A lone histidine lies among small and aliphatic residues on the strands of this site, with charged side chains close by. The target is the small subunit of NAD(P)H nitrite reductase from Pseudomonadota, and the binder is a nanobody. All structures and binding effects here come from computation, with none measured in the laboratory.

Target sequence: MTEWVKVCSKSELPDDSGVGALVHGHQIALFYQAELDRVFAIDNHDPVMDANVICHGIIGDLKGQWVVASPLLKQHYNLETGQCLEKSELRLRVWPVRVCQDQIEVQWAGA

Starting nanobody: QVQLQESGGGLVQAGGSLRLSCAASGNESELNIMGWYRQAPGKEREFVAAIRIRGKTKYADSVKGRFTISRDNAKNTVYLQMNSLKPEDTAVYYCASIIGYYWGQGTQVTVSS

The two are predicted to dock like this:
Amino acid sequence: MTEWVKVCSKSELPDDSGVGALVHGHQIALFYQAELDRVFAIDNHDPVMDANVICHGIIGDLKGQWVVASPLLKQHYNLETGQCLEKSELRLRVWPVRVCQDQIEVQWAGA
Amino acid sequence: QVQLQESGGGLVQAGGSLRLSCAASGNESELNIMGWYRQAPGKEREFVAAIRIRGKTKYADSVKGRFTISRDNAKNTVYLQMNSLKPEDTAVYYCASIIGYYWGQGTQVTVSS
């Protein structure tokens, strides 16, 4: 039904910085938040900037939401839902992610 | 709901130092990540430095080792200590609430050769 795809080791994720990864031809931005010990996976393509740049964003907590601020601080996307905070019609794809024996895995639904 | 006021800009000779300040007021939940951006004439605004409320910092490569960002959480004030200034650092410097998406009005820094 779905598969977990190994992407990288947890040690390859800088605290609060993003890393771009290629999973089945799709660019995914991965972020590690050390205070929560959480990994987030979100589409690396920013439709507003029309470029694969989300991994260069800065993540943070905004009123109980974890968001990524896009490069040049133009948009914010919710890291759990992908919802753009500034433009309700925009939403980035997000993926379930887990840490398994120090390996980061993203759940890929196939198709 | 957040107001940001920069100060401390000015004219300085190359090799000199300046300290910028940014006083913040308003909703403290939107001040957790503060930073500085700059824009030189004819260029895009670029990232300079950021600091999280617990003190973790991030710097652009062009300023590492020369600039230091710090904050005083009791005063809701963020500082940028700029040392070893170069003419290439000439720009309007903006304080930002990065996650809250608020900007100050900017302060001019001019570094003469």
């Amino acid at each position: 039904m779905t598969e977990w795809v190994k992407v990288c080791s947890k040690s390859e994720l800088p605290d609060d910085s993003g890393v771009g990864a290629l999973v089945h031809g799709h660019q995914i931005a991965l972020f590690y938040q050390a205070e929560l010990d959480r990994v987030f996976a979100i589409d690396n393509h920013d439709p507003v900037m029309d470029a694969n740049v989300i991994c260069h964003g800065i993540i943070g907590d905004l009123k109980g939401q974890w968001v990524v601020a896009s490069p040049l601080l133009k948009q914010h996307y919710n890291l759990e839902t992908g919802q753009c905070l500034e433009k309700s019609e925009l939403r980035l794809r997000v993926w379930p992610v887990r840490v398994c024996q120090d390996q980061i895995e993203v759940q890929w639904a196939g198709a | 709901q957040v107001q940001l006021q920069e100060s401390g800009g000015g004219l300085v000779q190359a090799g000199g130092s300046l300290r910028l300040s940014c006083a913040a007021s308003g909703n403290e939940s939107e001040l957790n990540i503060m930073g500085w951006y700059r824009q030189a004439p004819g260029k895009e605004r670029e990232f300079v430095a950021a600091i999280r409320i617990r003190g973790k910092t991030k710097y652009a490569d062009s300023v590492k080792g020369r600039f230091t960002i710090s904050r005083d959480n009791a005063k809701n004030t963020v500082y940028l200590q700029m040392n070893s200034l170069k003419p290439e650092d000439t720009a309007v410097y903006y304080c930002a609430s990065i996650i809250g998406y608020y900007w100050g009005q900017g302060t001019q820094v001019t570094v003469s050769s």

Numbering is sequential along each chain, and mutations always refer to the binder. Each variant is built on and compared with the current lead, initially the starting nanobody.

What does p.Ile98Leu do in CDR3? The starting design has no reliable pose, so Ile98 has no known partners.

Prediction: The variant is disfavored by the calculation. Its placement is also uncertain, leaving no contacts to explain the result.

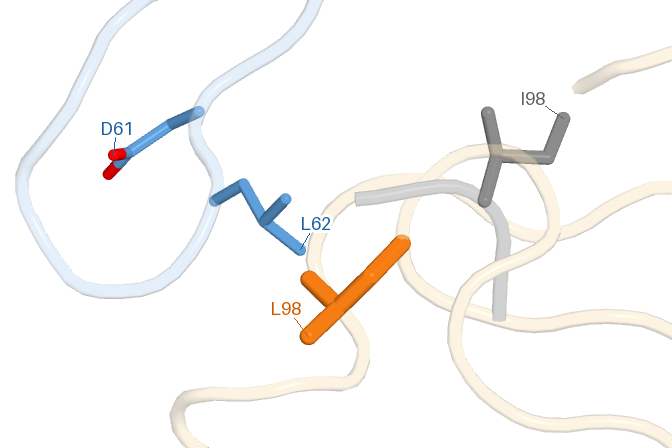
Mutation p.Ile98Leu near target Asp61 and Leu62, with the old binder laid onto the new pose (old side chain gray, new orange, target residues blue). Here and below, any dashes link polar atoms that lie close in one sampled model; only those that persist from model to model count as bonds in the text.

How does p.Lys58Met in CDR2 compare? The binder's Lys58 likewise has no assignable contacts.

Prediction: The effect is about neutral, and the lead stays. Met58 rests against target Ile58, a reasonable hydrophobic pairing that brings no evident gain.

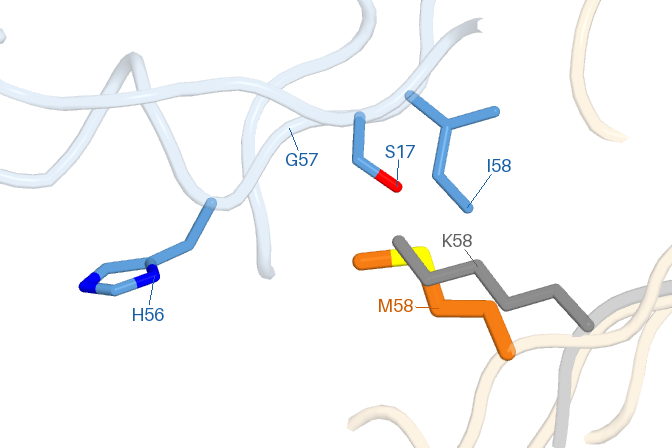
Mutation p.Lys58Met with target Ser17, His56, Gly57 and Ile58.

What happens when p.Ser29His in CDR1 accompanies p.Tyr101Gly in CDR3? Neither original residue can be placed confidently on the target.

Prediction: The variant is far superior by the score and becomes the current lead. His29 lies against target Lys63, while Gly101 grazes target His76. Removing a bulky ring may let CDR3 settle, although this pair alone cannot assign credit.

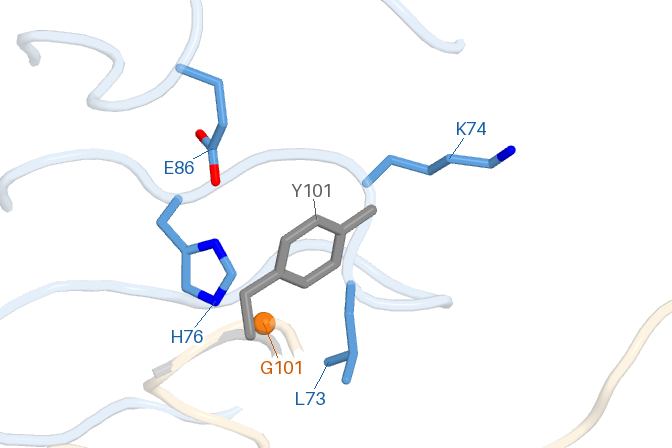
Mutation p.Tyr101Gly with target Leu73, Lys74, His76 and Glu86.

What follows from p.Glu30Phe in CDR1? Glu30 only brushes target Leu62.

Prediction: Predicted affinity is higher, and the mutation is carried forward. Phe30 packs against that leucine, whose nonpolar surface probably suits an aromatic ring better than a carboxylate.

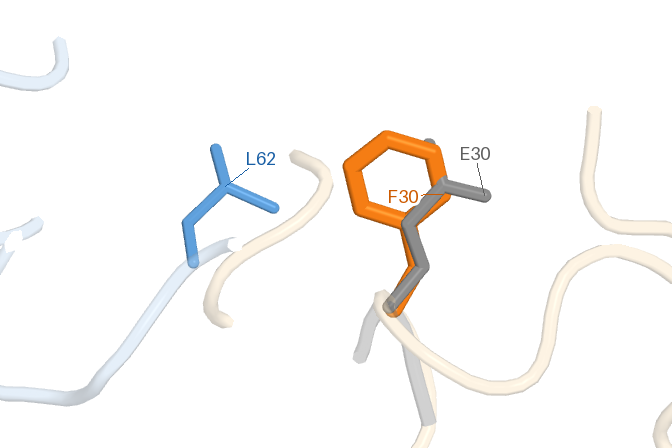
Mutation p.Glu30Phe with target Leu62.

What does the reversion p.His29Ser reveal? His29 rests on target Lys63.

Prediction: The result is essentially unchanged, and the lead keeps His29. Serine contacts the same lysine. The ring thus seems dispensable here, which points to p.Tyr101Gly as the likelier source of the earlier gain.

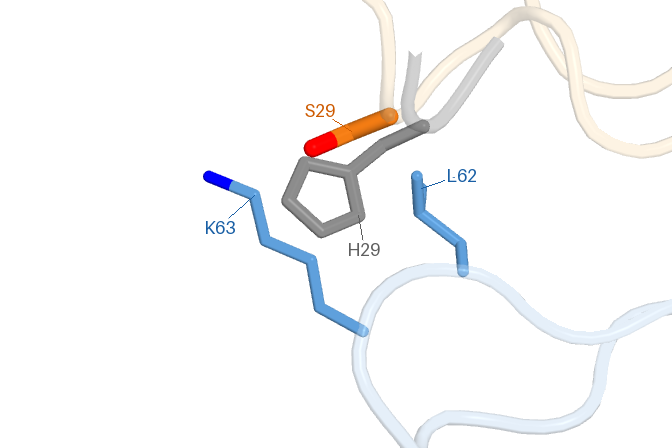
Mutation p.His29Ser with target Leu62 and Lys63.

How do p.Phe30Tyr and p.Ile98His fare together? Phe30 covers target Leu62, while Ile98 nestles against target Ile58 and Leu73 and makes a backbone hydrogen bond to target His76.

Prediction: The variant underperforms badly in silico. Those contacts persist, and binder Asn32 even gains a hydrogen bond to the backbone of target Asp61. Added polarity against nonpolar surfaces may be costly, but neither mutation is isolated.

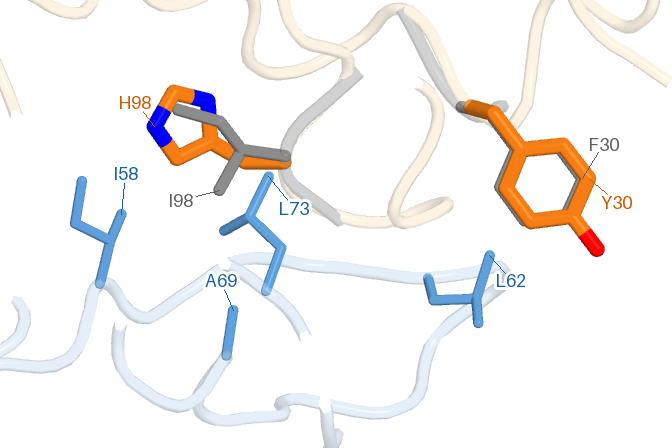
Mutations p.Ile98His and p.Phe30Tyr with target Ile58, Leu62, Ala69 and Leu73.

What is the effect of p.Gly100Lys in CDR3? Gly100 makes only glancing contact with target His76.

Prediction: The predicted effect is negative. Lysine is just as loosely engaged with the histidine, so the contacts offer no explanation. The loop may prefer glycine's backbone freedom.

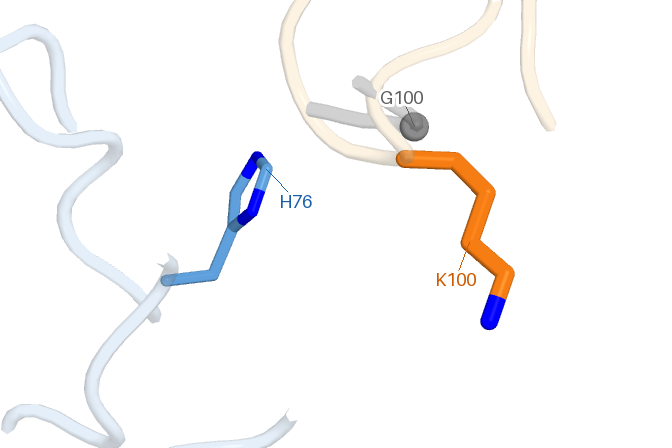
Mutation p.Gly100Lys with target His76.

How does CDR3 respond to p.Ile99Met? Ile99 lies against target Gly60, Leu62 and Val67, with a backbone hydrogen bond to target His76.

Prediction: The variant is favored by the calculation and becomes the current lead. Met99 gives up target Leu62 but keeps the other contacts, and binder Asn32 gains a hydrogen bond to the backbone of target Asp61. A longer, flexible chain may fit better over the glycine, which has no side chain of its own.

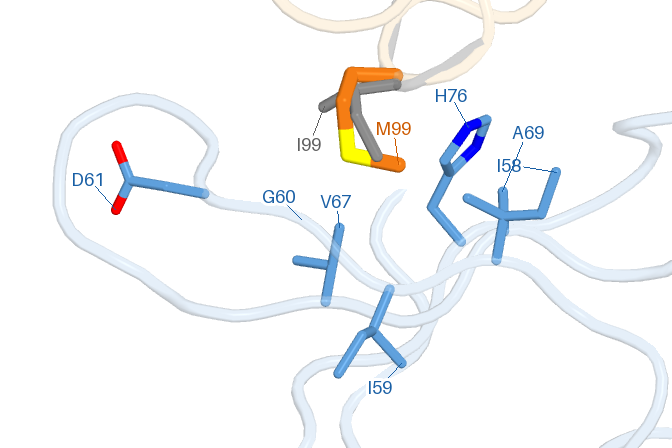
Mutation p.Ile99Met with target Ile58, Ile59, Gly60, Asp61, Val67, Ala69 and His76.

What does p.Ile98Glu do? Ile98 sits against target Ile58 and Leu73 and bonds through the backbone to target His76.

Prediction: Predicted affinity is much lower, and the binder no longer adopts a dependable pose. Burying a charge between aliphatic side chains is probably too expensive.

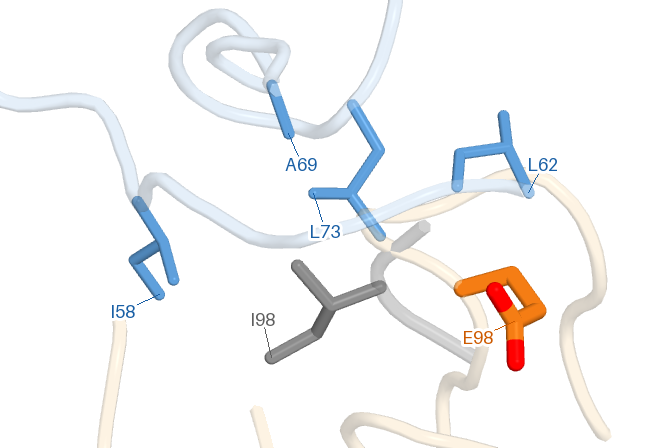
Mutation p.Ile98Glu, laid onto the earlier design's pose, with target Ile58, Leu62, Ala69 and Leu73.

What comes of pairing p.Asn32Tyr in CDR1 with p.Met99Val? Asn32 hydrogen-bonds to the backbone of target Asp61. Met99 covers target Gly60 and Val67, with its backbone bond to target His76.

Prediction: The pair is far inferior by the score. Tyr32 finds no stable partner, Val99 keeps target Gly60 and His76 but loses Val67, and binder Ile33 leaves target Ile58. The lost bond and reduced packing could both contribute.

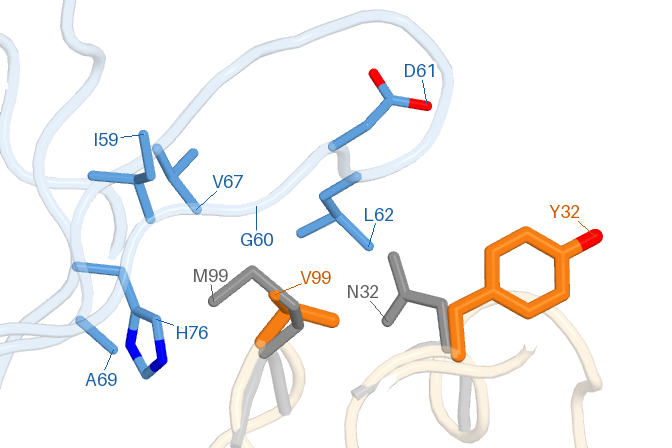
Mutations p.Met99Val and p.Asn32Tyr with target Ile59, Gly60, Asp61, Leu62, Val67, Ala69 and His76.

How does p.Asn32Phe fare alongside p.Arg52Ser in CDR2? Asn32 bonds to the backbone of target Asp61. Arg52 lies against target Asp16, forms a salt bridge with it and hydrogen-bonds to the backbone of target Ile59.

Prediction: The variant underperforms in silico. Phe32 merely skims target Asp61, Ser52 has no lasting contact, and binder Ile33 loses target Ile58. The missing polar links are a plausible cause, though their shares are unknown.

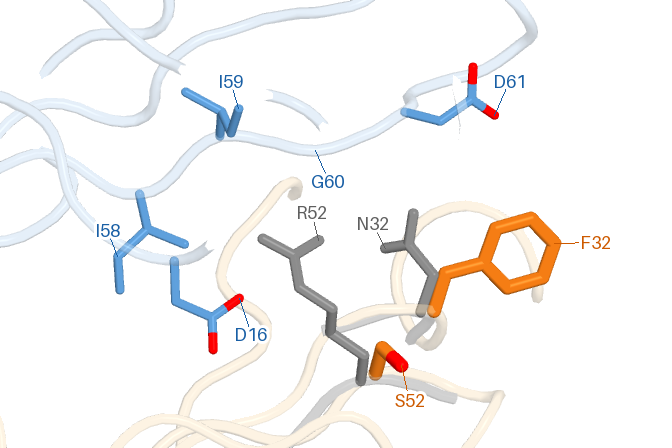
Mutations p.Arg52Ser and p.Asn32Phe with target Asp16, Ile58, Ile59, Gly60 and Asp61.

What about p.Phe30Tyr combined with p.Ser97Asn in CDR3? Phe30 rests on target Leu62, and Ser97 lightly touches target Leu73.

Prediction: The combination is disfavored by the calculation. Both positions keep their contacts, which therefore do not explain the decline, and either mutation could be responsible.

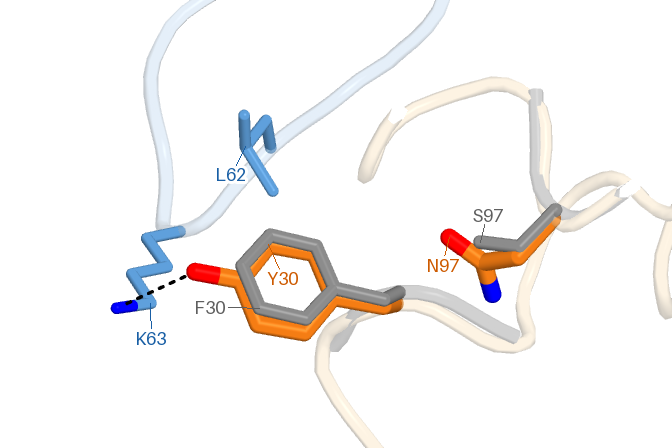
Mutations p.Phe30Tyr and p.Ser97Asn with target Leu62 and Lys63.

Where does p.Ile98Met leave the design? Ile98 packs against target Ile58 and Leu73, with a backbone bond to target His76.

Prediction: Predicted affinity is lower, although Met98 retains all these partners. Since leucine also fell short in the starting design, isoleucine's branch close to the backbone may matter as well as its hydrophobicity.

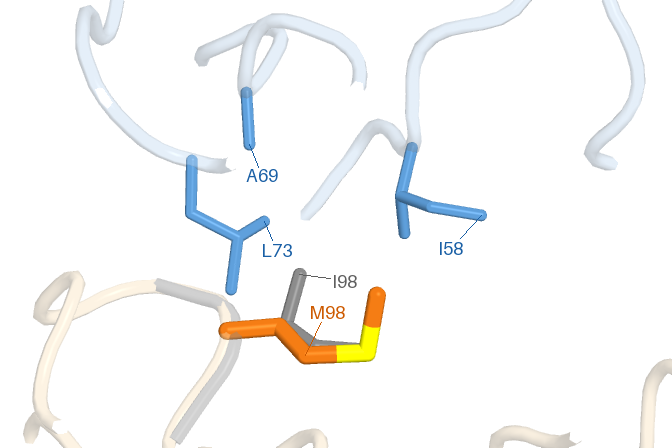
Mutation p.Ile98Met with target Ile58, Ala69 and Leu73.

What does p.Met99Ser change? Met99 spans target Gly60 and Val67 and makes the backbone bond to target His76.

Prediction: The predicted effect is strongly negative. Ser99 keeps only the backbone bond. Binder Asn32 loses its hydrogen bond, and binder Ile33 shifts from target Ile58 to Gly60. Serine is probably too small and polar to fill this space.

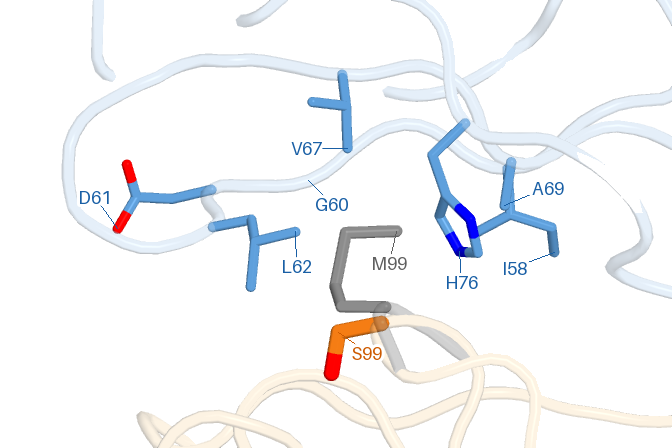
Mutation p.Met99Ser with target Ile58, Gly60, Asp61, Leu62, Val67, Ala69 and His76.

How do p.Ala50Leu and p.Arg52His act together in CDR2? Ala50 scarcely reaches target Ile58, while Arg52 pairs with target Asp16 and bonds to the backbone of target Ile59.

Prediction: The variant is about level by the score, and the lead stays. Leu50 now packs against target Ile58, binder Ile33 loses that contact, and His52 only grazes target Asp16. New packing may offset the lost interactions, or the arginine may contribute little.

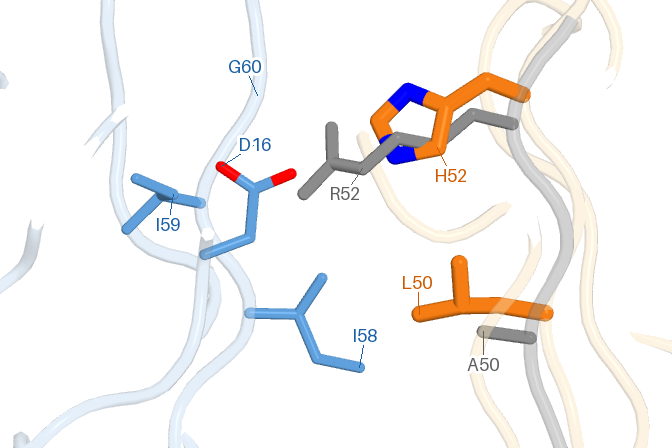
Mutations p.Arg52His and p.Ala50Leu with target Asp16, Ile58, Ile59 and Gly60.

What results from p.Met99Thr with p.Gly101Asn? Met99 engages target Gly60, Val67 and His76, while Gly101 brushes target Leu73 and His76.

Prediction: The pair is strongly disfavored by the calculation, and the pose becomes uncertain. Less hydrophobic bulk at 99, crowding at 101 or both could be the cause.

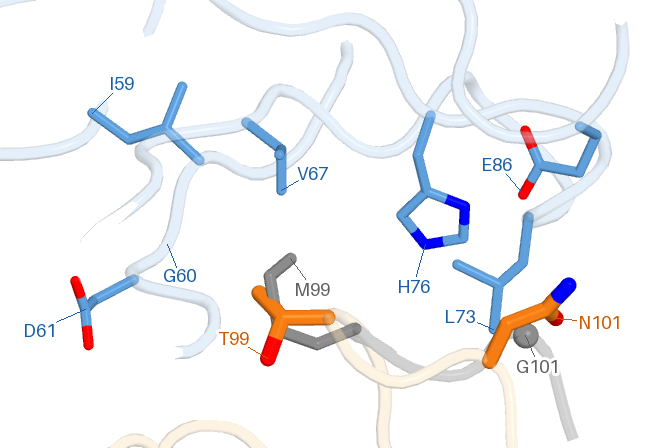
Mutations p.Met99Thr and p.Gly101Asn with target Ile59, Gly60, Asp61, Val67, Leu73, His76 and Glu86.

How does p.Met99Asn compare? Met99 supplies packing over target Gly60 and Val67 and the backbone bond to target His76.

Prediction: Predicted affinity is far lower. Asn99 exchanges those contacts for a hydrogen bond to the backbone of target Asp61, apparently a poor substitute for covering the nonpolar surface.

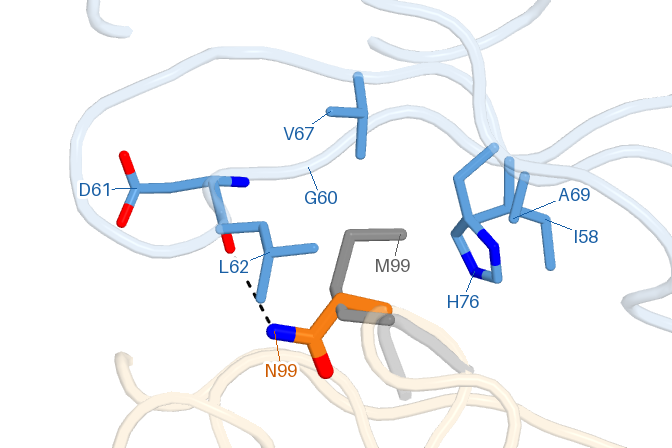
Mutation p.Met99Asn with target Ile58, Gly60, Asp61, Leu62, Val67, Ala69 and His76.

What happens with p.Lys56Tyr in CDR2 plus p.Ile98Tyr? Lys56 forms salt bridges with target Asp15 and Asp16, and Ile98 contacts target Ile58, Leu73 and His76.

Prediction: The variant is far inferior by the score. Tyr56 has no consistent partner, while Tyr98 keeps the isoleucine's contacts. Lost charge pairing, an ill-fitting ring or both may account for the drop.

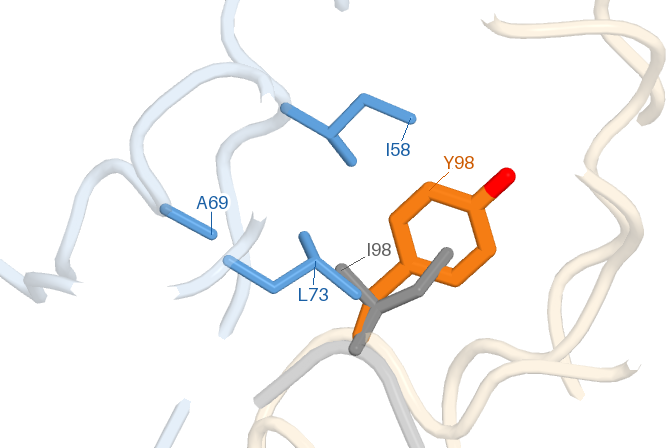
Mutation p.Ile98Tyr with target Ile58, Ala69 and Leu73.

The best design overall carries p.Ser29His, p.Glu30Phe, p.Ile99Met and p.Tyr101Gly. It far outperforms the starting nanobody in silico, and its interface is modelled with confidence.

Final nanobody: QVQLQESGGGLVQAGGSLRLSCAASGNEHFLNIMGWYRQAPGKEREFVAAIRIRGKTKYADSVKGRFTISRDNAKNTVYLQMNSLKPEDTAVYYCASIMGGYWGQGTQVTVSS

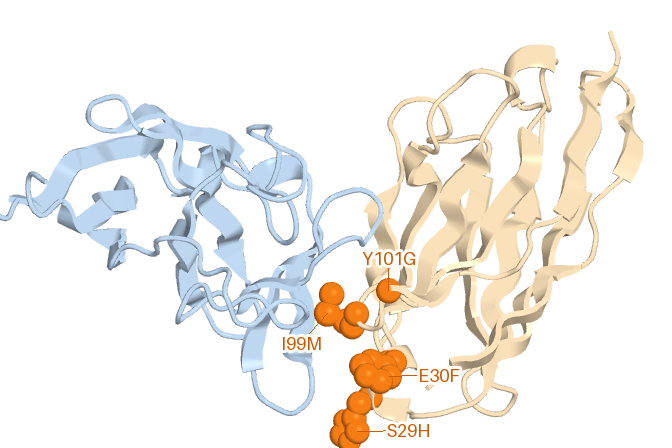
The final complex, with the target pale blue, the binder pale orange and side chains that differ from the start as orange spheres.

The predictions favor a hydrophobic CDR3 core with backbone hydrogen bonds to target His76. Binder position 98 prefers isoleucine against target Ile58 and Leu73, while 99 prefers methionine over target Gly60 and Val67. Glycine is favored at 100 and probably at 101. Phe30 in CDR1 suits target Leu62, whereas 29 accepts histidine or serine. Binder Ile33 and framework Phe47 also cover target Ile58, and framework Tyr37 and Trp103 cover target Leu73.

Around this core, binder Asn32 bonds to the backbone of target Asp61, and binder Arg52 and Lys56 meet the acidic loop holding target Asp15 and Asp16. These polar residues are sensible to keep, though none is tested alone and the arginine can be replaced when Leu50 is added. Above all, the predictions argue against charge at 98, small polar side chains at 99, and assuming that a substitute fits just because it touches the same residues.